# Notebook: a 66-residue minibinder against a MutT/nudix family protein

The target is a MutT/nudix family protein from Mesobacillus, and the sequence used may be one domain of it. Nudix proteins typically hydrolyze nucleotide-like molecules.

Target sequence: MNFDTIIEDPLQANVERTIERVAIRAIIMVNNRILLIQSSRGDFKFPGGGLEENESHEECLIREVREETGYIHCIVNDKVGTVTEKKMDEYINNALFQMTSHYYLCDLATDEKQPYNWLGTKLN

Starting binder: MARWFDLRDPRDVELLRAGFRGEPARVFRSIELERRRRGDRSELVLTIYPPGSDEPLRVSAVEVDE

Modelled complex:
Amino acid sequence: MNFDTIIEDPLQANVERTIERVAIRAIIMVNNRILLIQSSRGDFKFPGGGLEENESHEECLIREVREETGYIHCIVNDKVGTVTEKKMDEYINNALFQMTSHYYLCDLATDEKQPYNWLGTKLN
Amino acid sequence: MARWFDLRDPRDVELLRAGFRGEPARVFRSIELERRRRGDRSELVLTIYPPGSDEPLRVSAVEVDE
Repeated sequence: MNFDTIIEDPLQANVERTIERVAIRAIIMVNNRILLIQSSRGDFKFPGGGLEENESHEECLIREVREETGYIHCIVNDKVGTVTEKKMDEYINNALFQMTSHYYLCDLATDEKQPYNWLGTKLN
Repeated sequence: MARWFDLRDPRDVELLRAGFRGEPARVFRSIELERRRRGDRSELVLTIYPPGSDEPLRVSAVEVDE
């Protein structure tokens, strides 16, 4: 694990509850290429998303990568770090919002990945 | 929208540099793309700096020059 980082805004004294969210993210680099997701604001993000109930980190990444990229076999390798963001929730008084994002190095199975579409041909 | 960026393609590098702003920059201090000389070859290095960490994740691609 290469990093474990906490980003914390100043907290109010009266924290009565915590709202926790967990996200799992994939760093996918293959053959001098990196796979990213373009946000609605035009920024790039690592593939991934929120962890669902009764789902492992690996299952989450496989699901999210398939949903966001179309690749159906994400190979989850080493965990490389965690970022935890803590801030006061905007809507619920005296509530701490905590988002924990776990980052993994990932590969794609060669048998079932969708290659670049540079020739206008798709392999699904 | 998902997209592959080829670190050996200067157009992709420029798009990547321009698009790594906003929320990723709030979470990660920077994602740096730099060219380093490594003996007879050039190396393009992607360095990811998480906030508050002195230990970056570093991934590299080596160009073979003719």

All structures and all effects on binding here are computed, taken from a structure prediction model's own assessment of the interface; nothing is measured.

## The site

The binder's first strand lies along a target strand. Binder M1, R3, F5 and L7 form backbone hydrogen bonds with target Q38, L36, I34 and N32. Between them, binder W4 covers a broad patch that includes target I28, V30, L35, Y71 and L108, and binder D6 forms a salt bridge with target R33. Further along, binder L16, F20 and F28 meet a greasy area around target L36, F44, F46 and Y103.

Each round is compared with the parent, the best design at that point. Mutations are carried forward only when predicted binding improves; otherwise the parent stays as it is.

## Round 1: F28Y

F28Y changes a loop residue of the binder, and predicted binding is unchanged. F28 rests against target F46 and Y103. Y28 keeps both neighbors and adds a hydrogen bond to Y103. The ring is retained and only a hydroxyl is new, which probably explains why so little shifts.

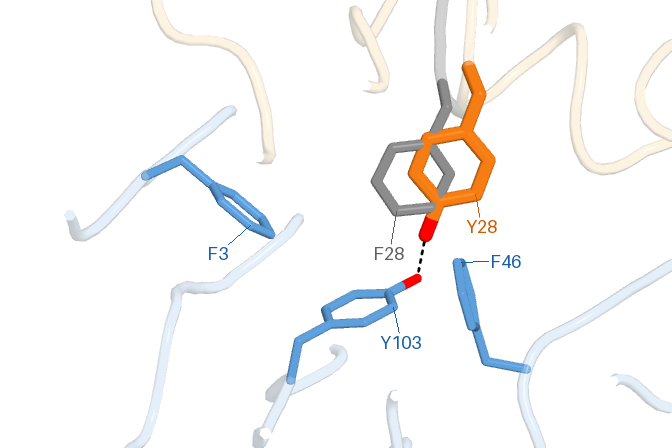
Close-up of F28Y with target residues F3, F46 and Y103; the old side chain is gray, the new one orange and the target blue. Here and below, any dashes link polar atoms that lie close in one sampled model; the discussion ignores those that don't recur across predictions.

## Round 2: F5W and E55R

F5W, in the first strand, is paired with E55R, in a loop. Together they are predicted to be tolerated. W5 keeps the backbone hydrogen bond with target I34 and still covers target L36 and F44, so one large aromatic seems to stand in for another. E55 has no lasting partner on the target, while R55 settles against target M1. Elsewhere, the backbone bond between binder G19 and target F44 is lost.

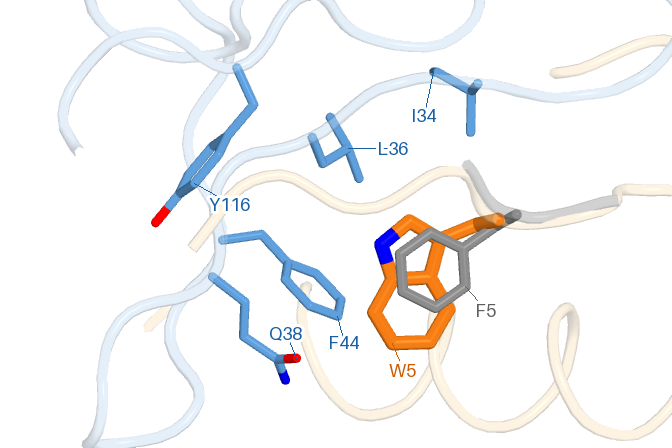
Close-up of F5W with target residues I34, L36, Q38, F44 and Y116.

## Round 3: E23R and I31V

E23R reverses a charge in the binder's second helix, and I31V trims a residue in its second strand. Predicted binding is unchanged. E23 only grazes target K45, and R23 only grazes target D43. Each finds an opposite charge, but so loosely that little is probably at stake. Neither I31 nor V31 makes a lasting contact.

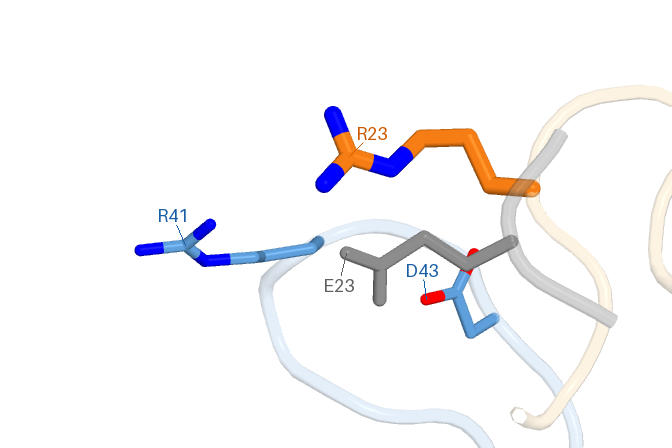
Close-up of E23R, with the old binder laid onto the new pose, and target residues R41 and D43.

## Round 4: L44Y

L44Y puts a larger, more polar side chain in the binder's third strand, and the model sees no real difference in binding. L44 has no lasting contact in this parent, whereas Y44 lies against target N32. Binder D6 also gains a hydrogen bond to N32, and binder A61 meets target N31. The contacts do not explain why these additions bring no predicted gain.

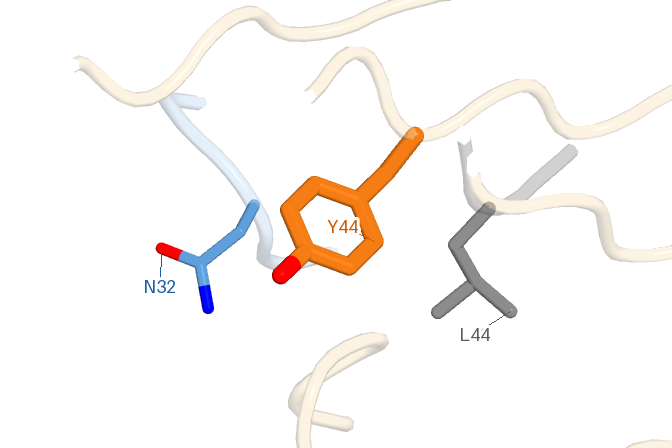
Close-up of L44Y with target residue N32.

## Round 5: F5V and S53D

F5V shortens the first-strand side chain, and S53D adds a negative charge in a loop. The pair is computed to be neutral. V5 keeps the backbone bond with target I34 and its place against target F44, but no longer reaches L36. Binder F20 also loses L36 and F44, while binder R3 gains a hydrogen bond to target Q38 and a contact with F44. These gains and losses may offset each other. S53 has only a slight touch on target T5, and D53 has none.

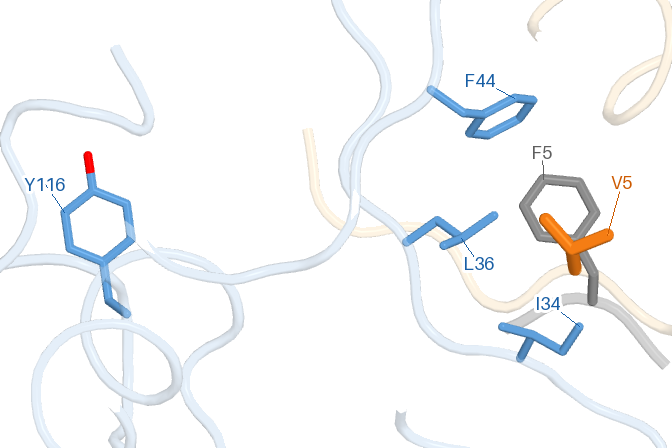
Close-up of F5V with target residues I34, L36, F44 and Y116.

## Round 6: R21A and V27L

R21A removes a charged side chain from a loop, and V27L enlarges a greasy one in the second helix. Predicted binding holds level. R21 has only a marginal contact with target D43, and A21 has none. V27 sits against target V83; L27 brushes I7, V83, E85 and Y103 without settling on any of them. The added size probably buys only loose contact.

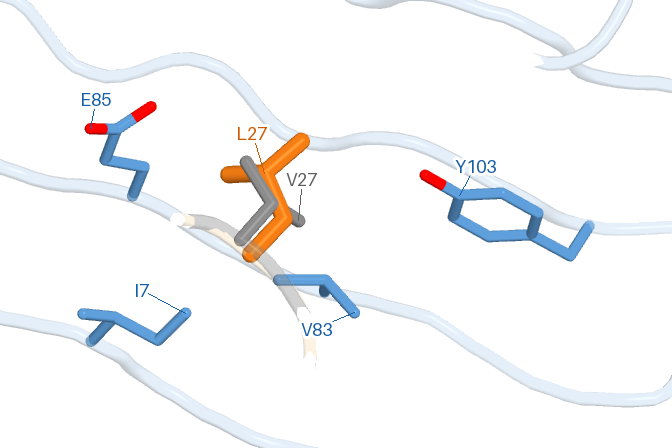
Close-up of V27L with target residues I7, V83, E85 and Y103.

## Round 7: R8M

R8M replaces a charged loop residue with an uncharged one, and is predicted to be tolerated. Both R8 and M8 lie against target N32. The positive charge has no acidic partner on the target here, so losing it probably costs little.

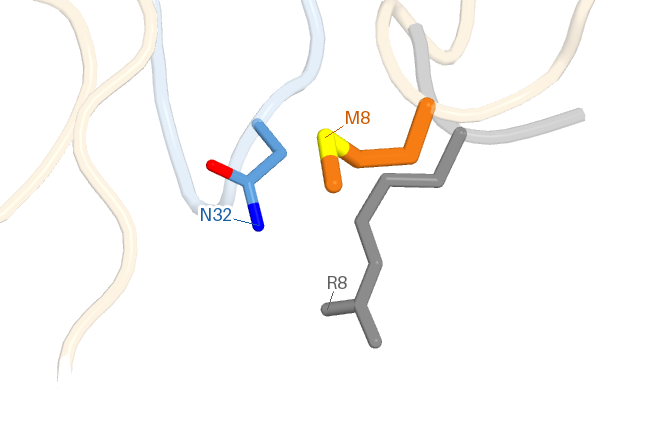
Close-up of R8M with target residue N32.

## Round 8: L7S and P24F

L7S places a small polar residue in the loop after the first strand, and P24F places an aromatic in the second helix. Predicted binding is improved, and both mutations are carried into the new parent. S7 keeps the backbone bond with target N32, and its side chain adds a hydrogen bond to N32's backbone. P24 hardly meets target F44 and K45, while F24 rests firmly against K45. Serine can hydrogen-bond where leucine cannot, which may help, but the round does not separate the two mutations. The backbone bond between binder G19 and target F44 is lost along the way.

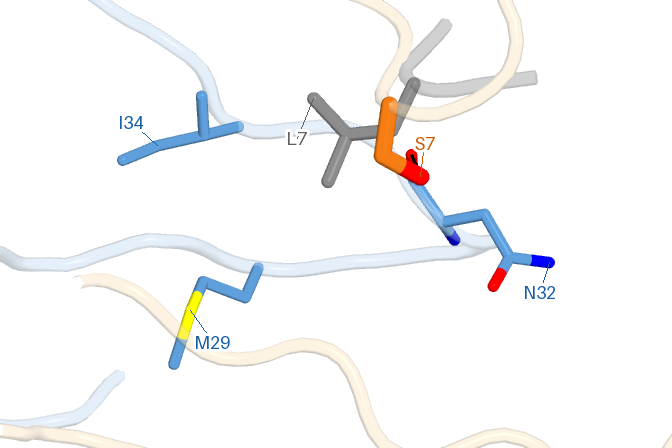
Close-up of L7S with target residues M29, N32 and I34.

## Round 9: A2I and R8Q

A2I enlarges a first-strand residue, and R8Q takes the charge off its loop neighbor. Predicted binding is unchanged. A2 touches only target T69; I2 also reaches L35 and I37. R8 lies against target N32 and hydrogen-bonds to the backbone of N31, while Q8 only skims N32. The salt bridge between binder D6 and target R33 is lost too, which may cancel the extra greasy contact.

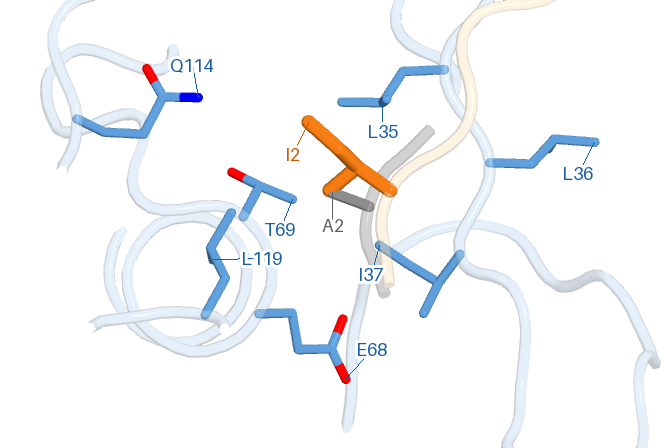
Close-up of A2I with target residues L35, L36, I37, E68, T69, Q114 and L119.

## Round 10: L44K and E63D

L44K puts a positive charge in the third strand, and E63D shortens an acid in the fourth. The pair is computed to be unfavorable. In this parent, L44 sits among target M29, N32 and R33, and K44 meets none of them. E63 lies against target V30 and N31 and hydrogen-bonds to the backbone of N31 and N32; D63 loses all of this. A lysine beside target R33 would place like charges together, a plausible part of the cost, though the round cannot divide the blame.

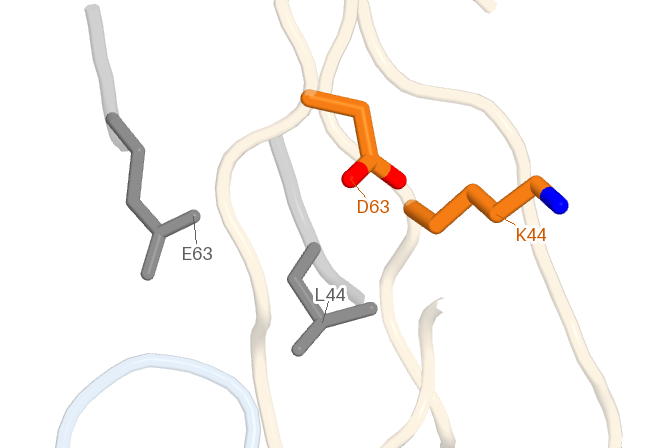
Close-up of E63D and L44K, with the old binder laid onto the new pose and no target residue close enough to be drawn.

## Round 11: P50F

P50F exchanges a loop proline for a large aromatic, and predicted binding is improved. With no other mutation in the round, the gain belongs to this one, and F50 joins the parent. P50 just reaches target T5, whereas F50 lies against target F3, I7 and V83. A big greasy ring probably suits this greasy patch. Binder F28 gives up its own contact with V83, and binder L46 gains one with target M29.

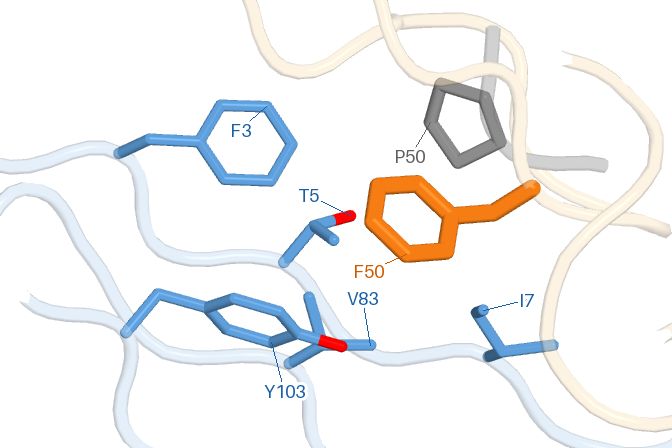
Close-up of P50F with target residues F3, T5, I7, V83 and Y103.

## Round 12: F5L and F28Y

F5L changes the first strand, and F28Y returns to the loop. Together they are predicted to be advantageous, and both enter the parent. L5 keeps the backbone bond with target I34 and the contact with target F44, but gives up L36, which binder L16 now covers. Y28 stays against target F46 and trades its packing on target Y103 for a hydrogen bond. Binder R3 gains a hydrogen bond to target Q38, and the backbone bond between binder G19 and target F44 is back. The smaller leucine may let its neighbors settle closer. F28Y alone made no difference in an earlier parent, but F5L is never tested alone, so the credit stays shared.

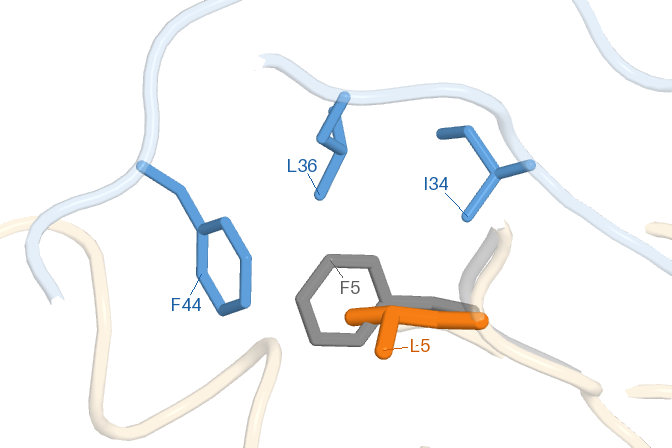
Close-up of F5L with target residues I34, L36 and F44.

## Round 13: E55S

E55S removes a negative charge from a loop, and predicted binding does not move. Both E55 and S55 have only a fleeting contact with target F3. A side chain this loosely engaged probably has little influence either way.

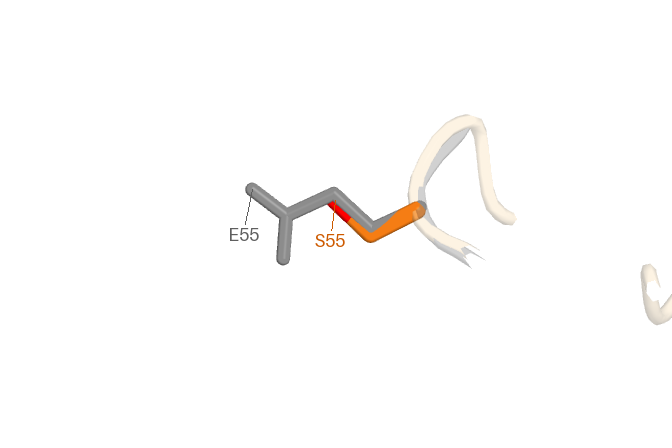
Close-up of E55S, with no target residue close enough to be drawn.

## Round 14: R8T and G19Y

R8T shortens a loop residue, and G19Y adds a large aromatic at the end of the first helix. Predicted binding is reduced. T8 loses most of R8's contact with target N32. Y19 keeps the backbone bond with target F44 and covers its side chain, yet binder L16 comes away from target L36, F24 from K45 and Y28 from F46. The bulk of Y19 may disturb these neighbors, but the two mutations are not separated.

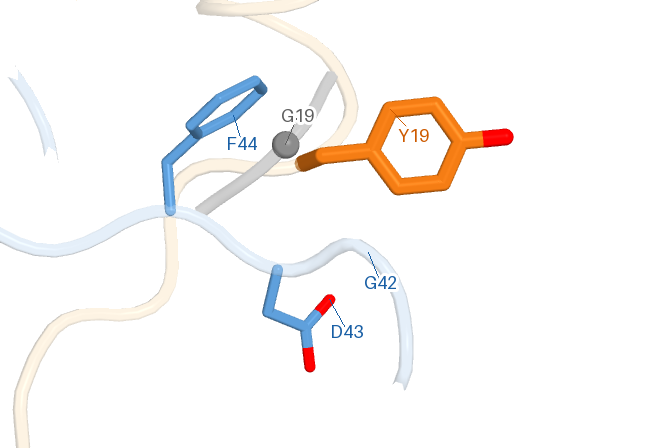
Close-up of G19Y with target residues G42, D43 and F44.

## Round 15: F20M and I31V

F20M swaps an aromatic loop residue for a flexible greasy one, and I31V again trims the second strand. The pair is predicted to be tolerated. M20 keeps target F44, K45 and F46 but loses L36. I31 touches F46 in this parent, and V31 does not. Methionine is still large and greasy, which probably preserves most of what F20 provides.

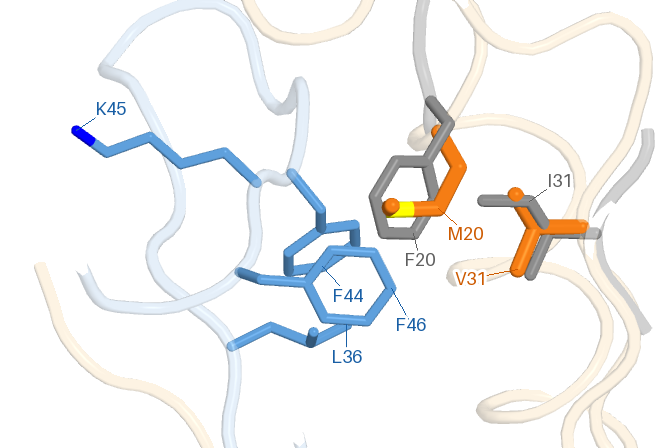
Close-up of F20M and I31V with target residues L36, F44, K45 and F46.

## Round 16: L16I and E63D

L16I reshapes a greasy residue in the first helix, and E63D shortens the fourth-strand acid. Predicted binding stays where it was. I16 holds target I34 and L36 more loosely than L16 does. D63 this time keeps every contact of E63, including the hydrogen bonds to the backbone of target N31 and N32. The shared acid group probably accounts for that.

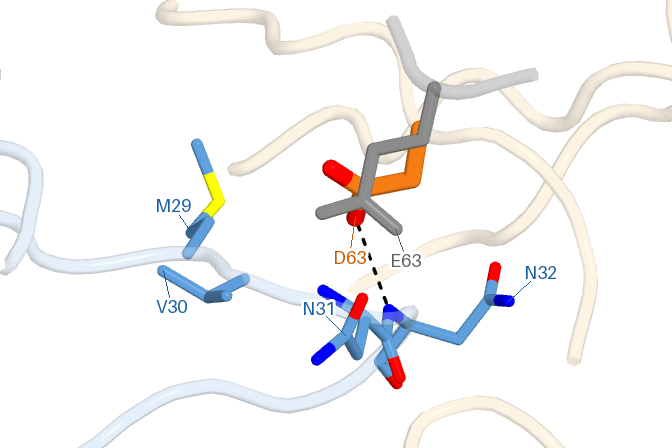
Close-up of E63D with target residues M29, V30, N31 and N32.

## Round 17: A61S

A61S adds a hydroxyl in the fourth strand, and the model registers no change in binding. Both A61 and S61 lie against target M29. The two side chains are close in size, so the fit is probably much the same.

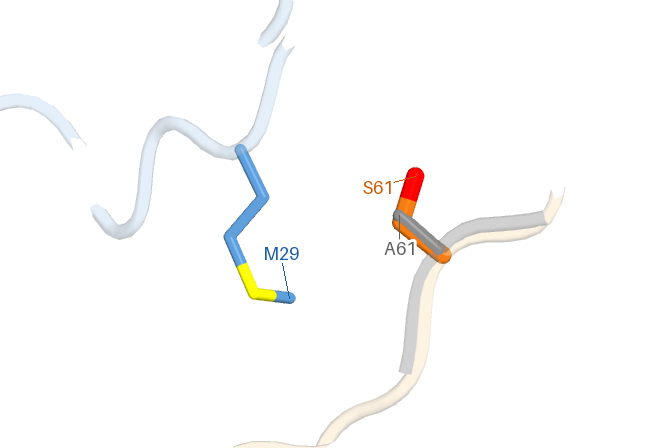
Close-up of A61S with target residue M29.

## Round 18: A2W and Y28K

A2W puts the largest side chain at the start of the first strand, and Y28K replaces a loop aromatic with a positive charge. The pair is predicted to be severely damaging. W2 keeps target T69 and adds L35. K28 loses both the contact with target F46 and the hydrogen bond to target Y103. Binder L16, F24 and L57 also lose target L36, K45 and Y103. Lysine has no ring to offer the aromatic F46, a likely part of the loss, but W2 may contribute as well.

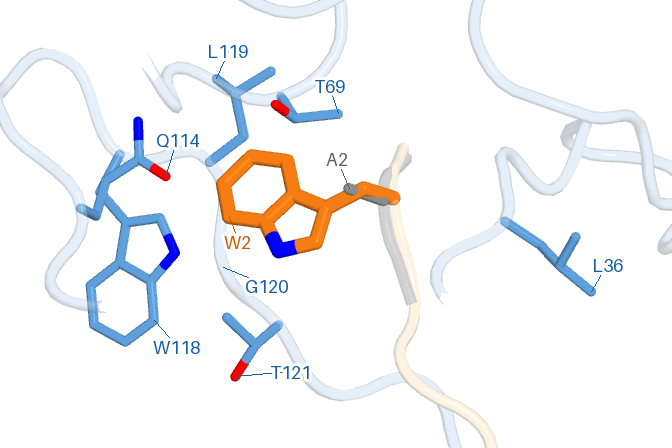
Close-up of A2W with target residues L36, T69, Q114, W118, L119, G120 and T121.

## Round 19: L5R and E63D

L5R brings a positive charge into the first strand, alongside E63D. The pair is computed to be unfavorable. R5 keeps the backbone bond with target I34 and the contact with F44, and adds a hydrogen bond to target Q38. Even so, binder R3 leaves F44, binder F20 leaves L36, and the backbone bond between binder G19 and F44 breaks. D63 holds all of E63's contacts, so suspicion falls on R5, whose charge probably sits poorly among greasy residues.

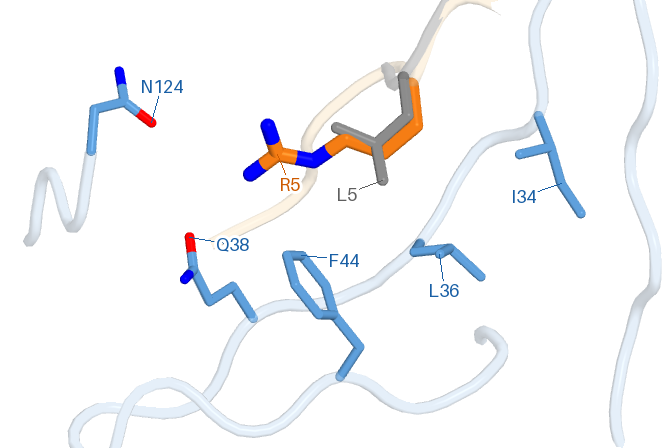
Close-up of L5R with target residues I34, L36, Q38, F44 and N124.

## The best design

The best design is the parent from round 12. It carries F5L, L7S, P24F, F28Y and P50F, and its predicted binding is far better than the starting binder's. The model is confident in this interface, but whether the protein really binds is unknown.

Final binder: MARWLDSRDPRDVELLRAGFRGEFARVYRSIELERRRRGDRSELVLTIYFPGSDEPLRVSAVEVDE

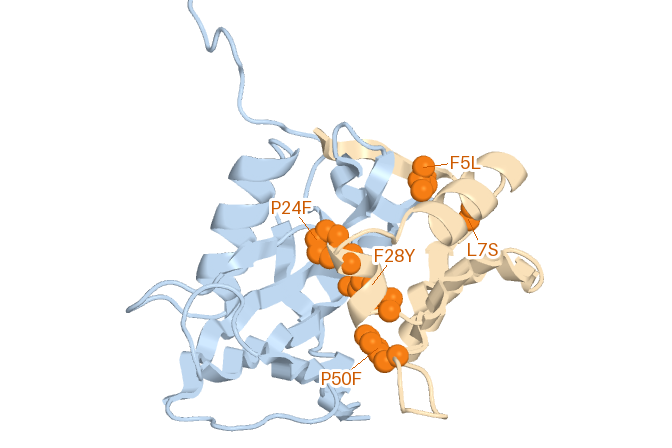
The whole final complex, with the target pale blue, the binder pale orange and the side chains that differ from the start shown as orange spheres.

## What this target wants from a binder

The predictions favor a first strand that pairs with target I34, L36 and Q38 through its backbone, with W4 over the greasy patch and D6 facing target R33. Those two side chains are never varied, so their importance is inferred from contacts alone. Position 5 accepts phenylalanine, tryptophan or valine in the starting design, and leucine belongs to an improved pair. Arginine there falls in a weakened one, so a greasy residue is the safer choice.

Position 50 gives the clearest lesson: a large aromatic facing target F3, I7 and V83 is predicted to help on its own. At position 28, phenylalanine and tyrosine are equivalent when swapped alone. Lysine appears only in the severely damaged pair, so an aromatic beside target F46 and Y103 looks wise. Positions 16 and 20 want greasy side chains, though not one exact shape.

Near target N31 and N32, polar groups fit well. Serine at position 7 and phenylalanine at 24 arrive together in an improved pair, so their shares are unknown. An acid at 63 is worth keeping, and glutamate and aspartate both serve when their hydrogen bonds hold. Position 44 tolerates leucine or tyrosine, while lysine near target R33 is best avoided, with the caution that it was tested only alongside E63D.

Bulk at positions 2 and 19 calls for care: tryptophan and tyrosine there appear only in weakened pairs, though isoleucine at 2 is tolerated. Position 8 accepts methionine, and glutamine in a neutral pair; threonine remains unresolved. Loosely engaged positions such as 23 and 55 offer little to gain from the changes tried.